Mutations in a nanobody designed against a NUDIX hydrolase

The target was a NUDIX hydrolase from the Terrabacteria group, possibly a single domain of it.

Target sequence: MGTKLQTEESVMAIVIYHHEILYIKELIYGMPKFSLPKGHIEDGETKIECAIRECYEETGIILEPSSYVKSLDSYTIKFTNNKLEEVEKKVYPLLFKIMKKEVPKIKEPRILETNFISIEEFVNQCSYDNVKNIILSLMNDI

Starting nanobody, numbered sequentially along its chain: QVQLVETGGGLVQPGGSLRLSCTASGFTISRYHMTWYRQAPGKQRELVAVINKGGTRTNYTDSVRGRFTISRDNTKNMVYLQMNSLKPEDTAVYYCNVLGRISWGQGTQVTVSS

In silico complex, binder last:
């Protein structure tokens, strides 16, 4: 089997209200995964624009650009997709702090659940160690 | 050059109506969620309405829900805001933008006064 390296760039939105965090539960290759809003950067889109768009598309939450706090260190994941291609995805975590919590709404079929939960509960349920570690590193700052 | 030009503002009495238009040039709006914002004197710019790229979902700030309607015409590259039952507190400069974008046009002034 041949493999080809594919590269992708995505933004992850870390959305904090007091001590709660906005999560999604989504189907990834038929498996439910518990994580944060995330998606590919589109042509001509800044990272902040991408985060706001993906958060809106996946959760219905409309982030103001002024709620952006900072970018965190990017990380890279590698996996083999179902076409047997090697993928190297670079993920840019962006932190947003919001002052008013709206009820999230599922608008995409692949999103099974979205809500705000305590950061501690999120860390316990999160499907990905690298996301978990990012959030743990932030707990003293939020 | 990416440009969004707002028109249709003016002076109107309370209870009146206005229709704002937003003409996009330098890009096509069809792939983007579009917004209206407003800024009253001495206040921060605030979200008024959002319409998704397909035109099938809209969101409104509470103070305008039921009175304002956002719409889009992708073939004309335009976004609209129909404003009914206008109140003095709706007085502001109104801005059209792509969701999440931080560059703003000149906006269009809406003044609601007797």
């Amino acid at each position: 089997m041949g493999t080809k390296l594919q590269t992708e760039e995505s933004v992850m939105a870390i959305v904090i209200y007091h001590h709660e965090i906005l999560y999604i539960k989504e189907l990834i290759y038929g498996m439910p995964k518990f994580s944060l809003p995330k998606g590919h950067i589109e042509d001509g889109e800044t990272k902040i624009e991408c985060a706001i768009r993906e958060c809106y598309e996946e959760t219905g939450i409309i982030l103001e650009p002024s709620s952006y706090v900072k970018s965190l260190d990017s990380y890279t994941i590698k996996f083999t997709n179902n076409k047997l291609e090697e993928v190297e995805k670079k993920v840019y975590p962006l932190l947003f702090k919001i002052m008013k919590k709206e009820v999230p709404k599922i608008k995409e079929p692949r999103i099974l659940e979205t809500n705000f939960i305590s950061i501690e509960e999120f860390v316990n349920q999160c499907s990905y160690d690298n996301v978990k570690n990012i959030i743990l590193s932030l707990m003293n700052d939020i | 050059q990416v440009q969004l030009v707002e028109t249709g503002g003016g002076l109107v009495q309370p209870g009146g109506s206005l229709r704002l238009s937003c003409t996009a040039s330098g890009f096509t709006i069809s792939r983007y969620h579009m917004t209206w914002y407003r800024q009253a004197p001495g206040k921060q710019r605030e979200l008024v309405a959002v319409i998704n790229k397909g035109g099938t979902r809209t969101n409104y700030t509470d103070s305008v829900r039921g009175r304002f309607t956002i719409s889009r015409d992708n073939t004309k590259n335009m976004v609209y805001l129909q404003m009914n039952s206008l109140k003095p507190e709706d007085t502001a400069v109104y801005y059209c933008n792509v969701l999440g974008r931080i560059s703003w046009g000149q906006g269009t002034q809406v003044t609601v006064s007797s």

All structures and binding effects described here were computed, not measured.

1. Binder N52, in CDR2, only grazed target Y56. With N52->I, the predicted association with the target deteriorated, and the starting design remained the reference. The variant could not be placed reliably on the target, so its contacts were unknown. The position may have needed a polar side chain.

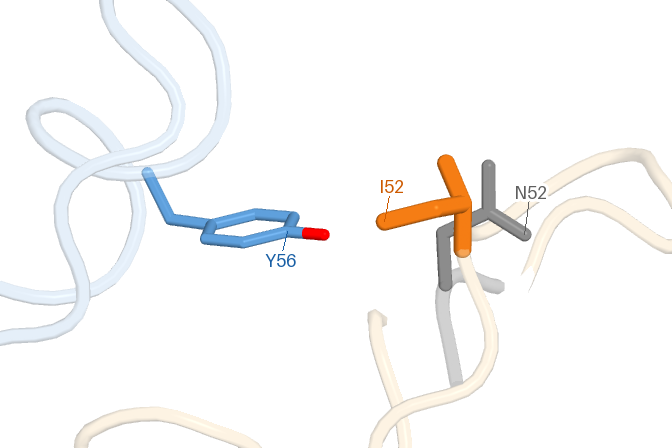
N52->I near target Y56, with the old side chain gray, the new one orange and target residues blue. Dashes in these pictures mark polar contacts in a single prediction; a bond that most other predictions lack is treated as absent in the text.

2. Binder G100, in CDR3, lay lightly against target E49, I52 and P65. Put simply, G100->D was predicted to make the binder stick less tightly. No dependable binding mode emerged. Any side chain might have been hard to accommodate here, and an acidic one could also have repelled E49.

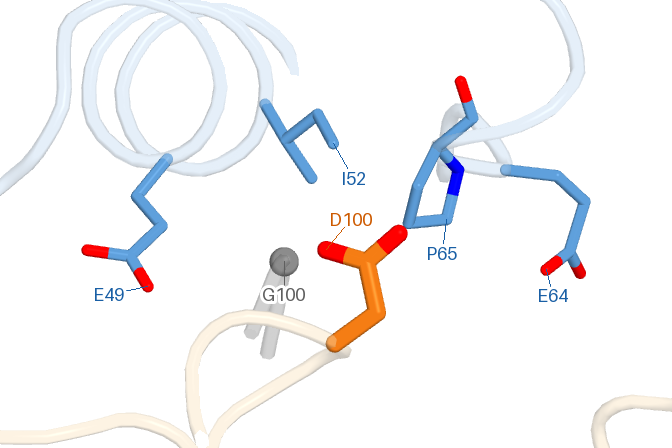
G100->D laid onto the earlier design's pose, with target E49, I52, E64 and P65.

3. Binder R101, also in CDR3, made marginal contact with target E49. Swapped into the reference, R101->Q impaired modelled binding and left the binder's placement uncertain. Arginine may have supplied a longer-range attraction to the glutamate that neutral glutamine could not.

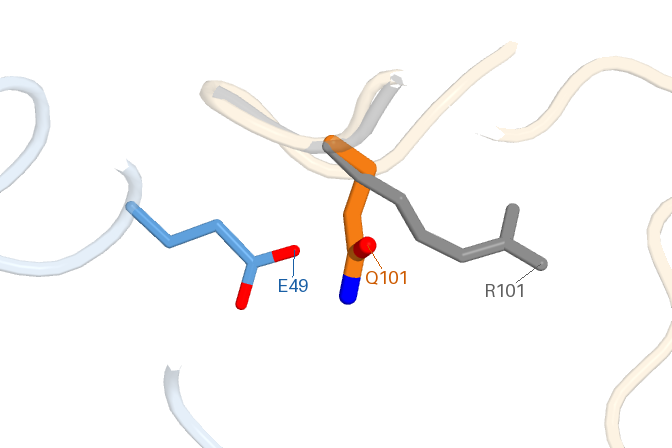
R101->Q laid onto the earlier design's pose, with target E49.

4. Binder H33, in CDR1, rested against target Y56 and E57 and hydrogen-bonded to the latter. With H33->E, the computed association weakened. No reliable complex was obtained, plausibly because the mutation removed a ring from beside Y56 and put a negative charge next to E57.

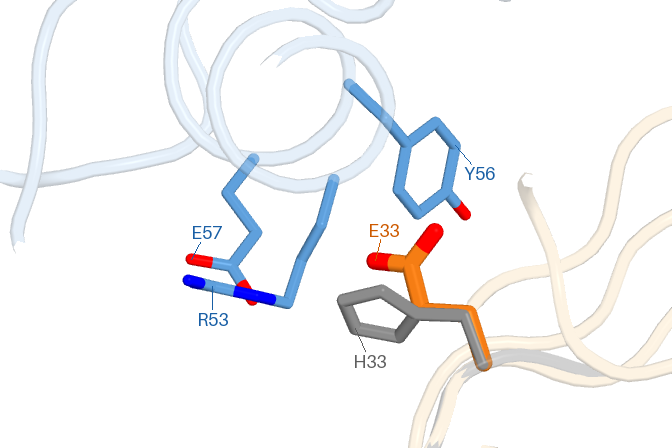
H33->E laid onto the earlier design's pose, with target R53, Y56 and E57.

5. N52->D changed the CDR2 asparagine that brushed target Y56. It was predicted to make the binder stick far more tightly, and the variant became the reference. D52 lay against Y56, hydrogen-bonded to it and formed a salt bridge with target K107, while binder N59 lost its hydrogen bond to Y56 and its contact with target I62. Since aspartate is nearly the same shape as asparagine, the gain probably came from placing a negative charge near the lysine.

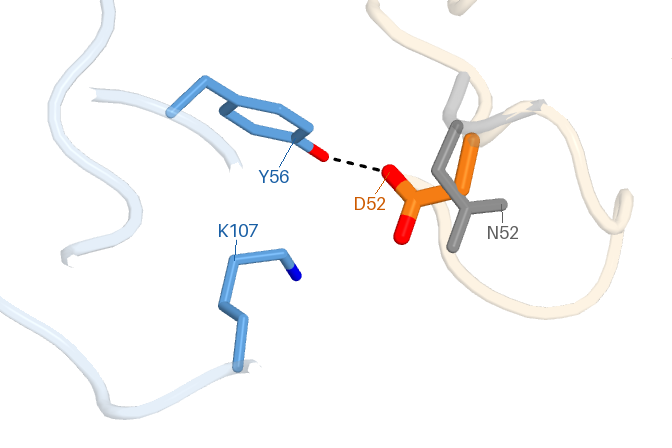
N52->D with target Y56 and K107.

6. G100->N altered the CDR3 glycine that skimmed target E49, I52 and P65. In the new reference, this change severely impaired predicted binding, and no trustworthy arrangement of the complex was found. Asparagine is neutral, so charge repulsion alone seemed unlikely to explain this position's sensitivity.

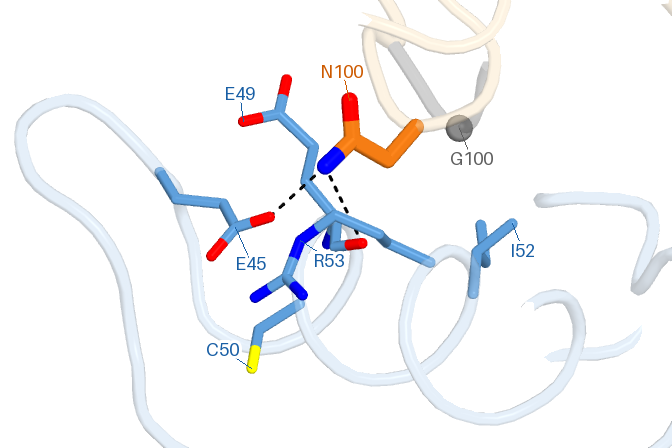
G100->N with target E45, E49, C50, I52 and R53.

7. Binder K53, in CDR2, formed a salt bridge with target E57 in the reference. With K53->F, the modelled association deteriorated. The phenylalanine made no lasting contact with the target, so the mutation appeared to give up a charge pair for nothing in return.

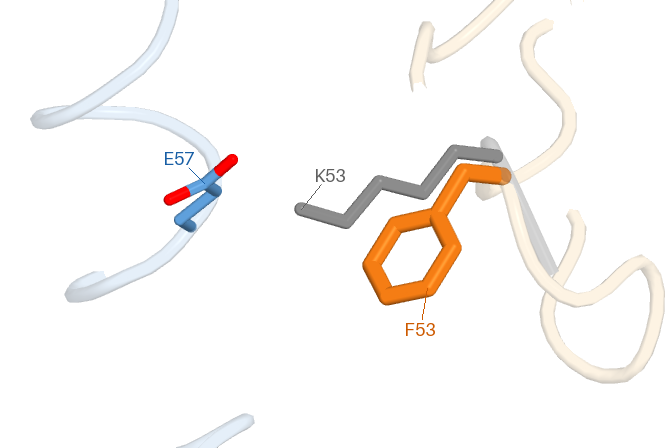
K53->F with target E57.

8. Binder R57, in CDR2, hydrogen-bonded to the backbone of target K107 but also brought two positive charges close together. R57->D was predicted to tighten binding and was carried forward alongside D52. The new aspartate formed a salt bridge with K107. Turning repulsion into attraction apparently outweighed the lost backbone bond.

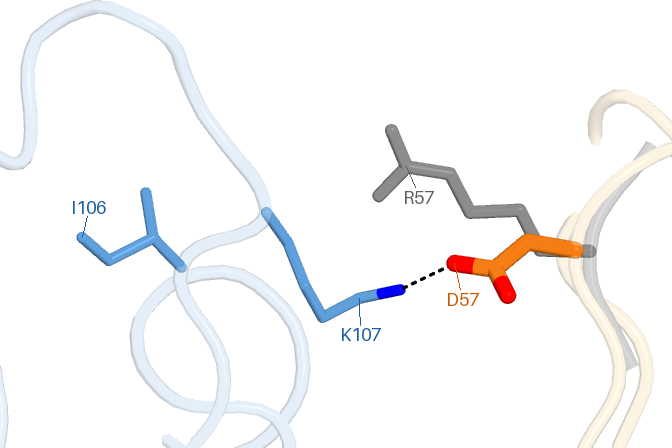
R57->D with target I106 and K107.

9. Binder V50, in CDR2, sat against target Y56 and I62. Swapped into the reference, V50->L boosted computed binding and was kept. Leucine touched the same residues, and its extra carbon probably filled this hydrophobic patch better. Binder N59 regained contact with I62, while D52 lost its hydrogen bond to Y56 and its salt bridge with K107, so the improvement came despite those polar losses.

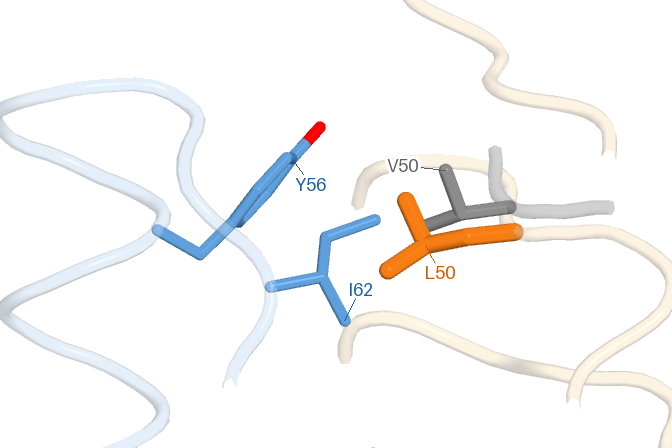
V50->L with target Y56 and I62.

10. G100->S added a small polar side chain where the binder's glycine barely reached target E49, I52 and P65. With it, the predicted association deteriorated sharply. Serine nestled against target E49 and I52, and binder D52 recovered its bonds to Y56 and K107. These contacts did not explain the loss. CDR3 may have depended on glycine's small size or backbone freedom.

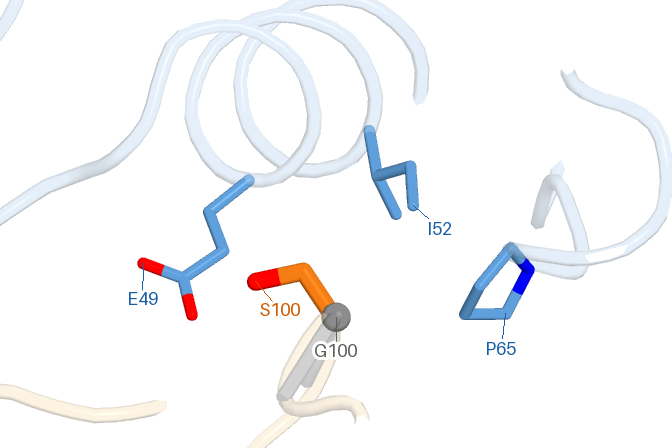
G100->S with target E49, I52 and P65.

11. Binder D52 lay against target Y56 in the reference, with no salt bridge. D52->I was predicted to make the binder stick far less tightly, and the variant had no well-defined position on the target. Isoleucine had now fared worse than both asparagine and aspartate. This suggested that the site favored polarity, and that a negative charge near target K107 helped even without a direct bridge.

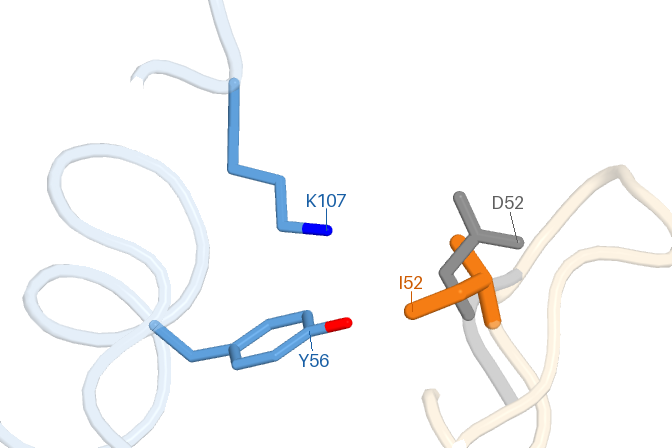
D52->I with target Y56 and K107.

12. Binder L50 covered target Y56 and I62. Introduced into the reference, L50->F impaired modelled binding. Phenylalanine still touched both residues, but binder N59 and framework residue L47 lost contact with I62. The ring was probably too bulky and held its neighbors off the surface, leaving leucine the best fit of the three residues tried.

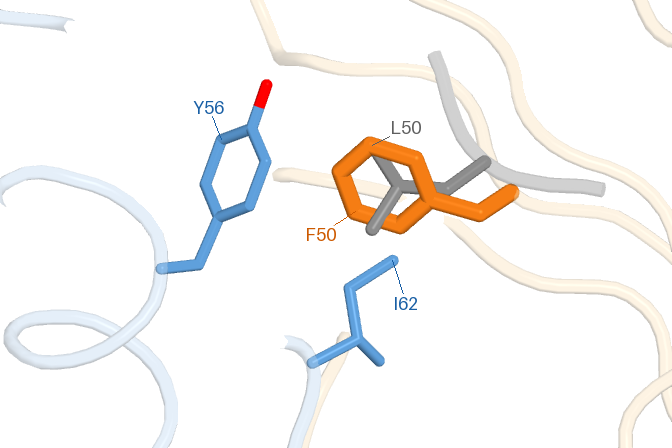
L50->F with target Y56 and I62.

13. G100->V put a branched hydrophobic group on the CDR3 position that grazed target E49, I52 and P65. With this mutation, the computed association became much weaker. Valine pressed against target E49, I52 and R53, binder D52 regained its bonds to Y56 and K107, and binder R101 formed a salt bridge with target E64. However, binder I102 came away from P65, hinting that the loop had shifted. Acidic, polar and hydrophobic replacements had all lost ground, which pointed to a need for glycine itself.

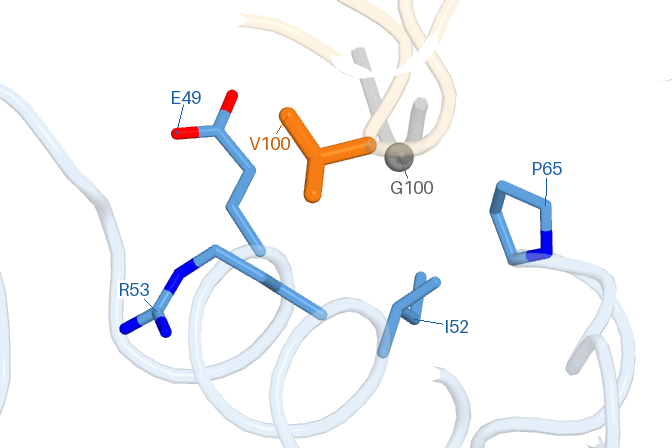
G100->V with target E49, I52, R53 and P65.

14. Binder L99, in CDR3, leaned on target I52 and Y56. Put simply, L99->T was expected to loosen binding greatly. The complex could not be modelled with confidence. Threonine is shorter and more polar, and probably could not cover this hydrophobic face of the target helix.

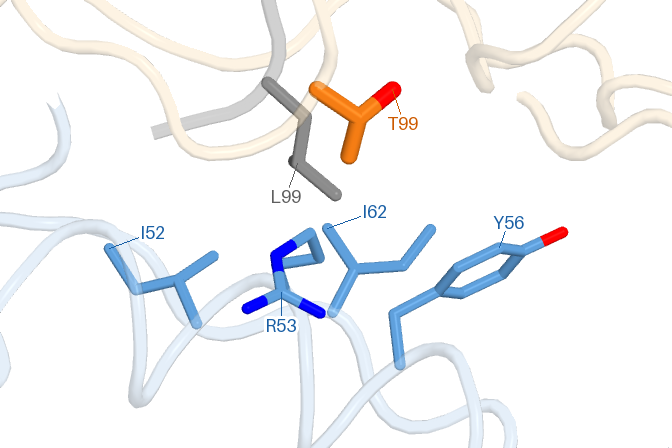
L99->T with target I52, R53, Y56 and I62.

15. Binder N59, in CDR2, touched target I62. Swapped into the reference, N59->D left predicted binding about the same and was not carried forward. Aspartate kept the I62 contact and gained no salt bridge. Unlike at binder positions 52 and 57, the added charge seemed to find no partner.

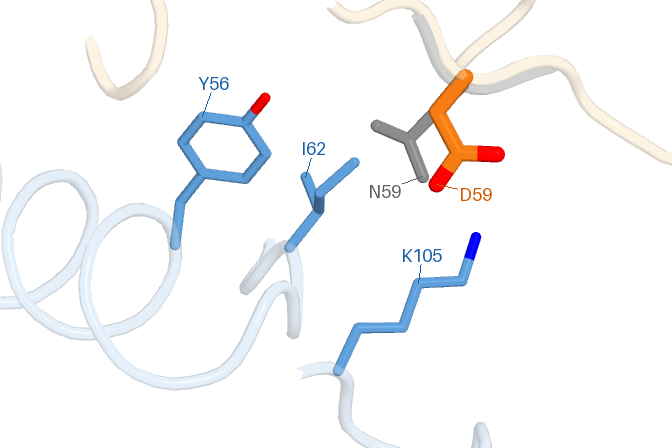
N59->D with target Y56, I62 and K105.

16. L99->Y placed an aromatic side chain where the binder's leucine met target I52 and Y56. With it, the modelled association deteriorated markedly. Tyrosine kept both contacts, reached target I62 and hydrogen-bonded to the backbone of target L63, and binder D52 again bonded to Y56 and K107. Binder L50, however, lost contact with I62. The larger ring may have crowded the hydrophobic cluster at a cost the new bonds could not repay.

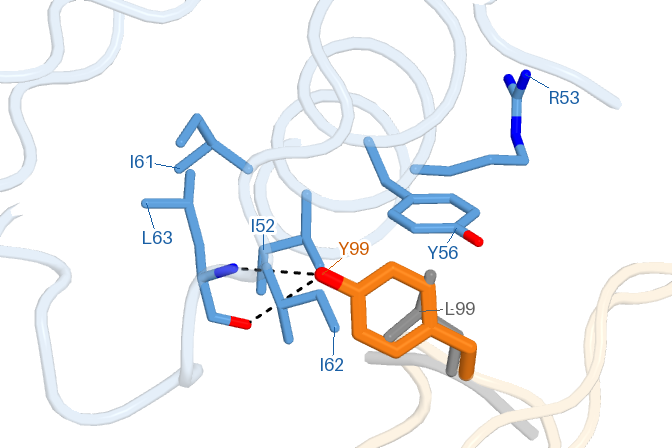
L99->Y with target I52, R53, Y56, I61, I62 and L63.

17. L99->V shortened the binder side chain lying across target I52 and Y56. It was predicted to make the binder stick much less tightly. Valine still touched Y56 but no longer reached target I52, and binder N59 lost contact with I62. Together with the threonine and tyrosine results, this suggested that the site required leucine's length and shape as well as a hydrophobic side chain.

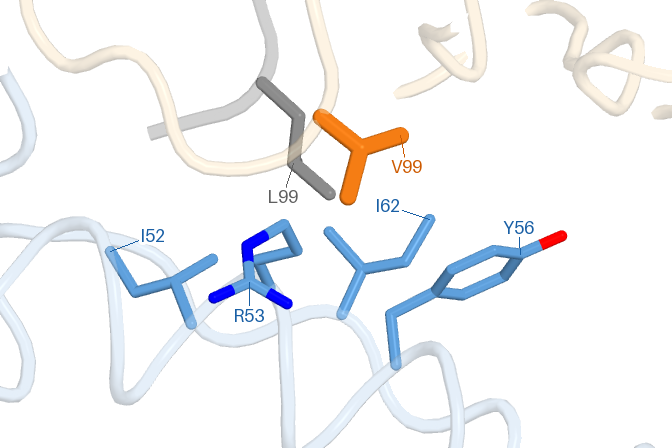
L99->V with target I52, R53, Y56 and I62.

The best design overall was variant 9, which carried V50->L, N52->D and R57->D. Its interface was modelled with confidence, and its predicted binding was far better than that of the starting design.

Final sequence: QVQLVETGGGLVQPGGSLRLSCTASGFTISRYHMTWYRQAPGKQRELVALIDKGGTDTNYTDSVRGRFTISRDNTKNMVYLQMNSLKPEDTAVYYCNVLGRISWGQGTQVTVSS

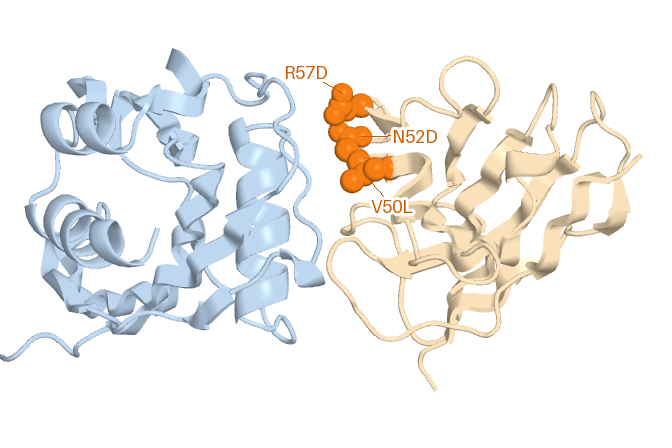
The final complex, with the target pale blue, the binder pale orange and the side chains that differ from the start as orange spheres.

The predictions favored a binder that closely covered the hydrophobic surface formed by target I52 and Y56, on a helix, and I62, in a loop. Leucine suited binder positions 50 and 99 best, with L47 and N59 also touching I62. At both leucine positions, shorter side chains and aromatic rings did worse.

Around that patch, the predictions favored complementary charges. Aspartate was preferred at binder positions 52 and 57, near target K107. In the final model, D57 held the salt bridge and hydrogen-bonded to Y56, while D52 lay against that tyrosine. Near the target's glutamates, the results supported keeping binder H33 and K53 for E57, and R101 for E49. Binder Y37 hydrogen-bonded to target E64 and I102 rested on P65, though neither was mutated.

The predictions argued against any replacement tried for binder G100, isoleucine at binder position 52, and like charges facing target E57 or K107. Added contacts alone were a poor guide, since several variants gained them and were still predicted to bind far less well.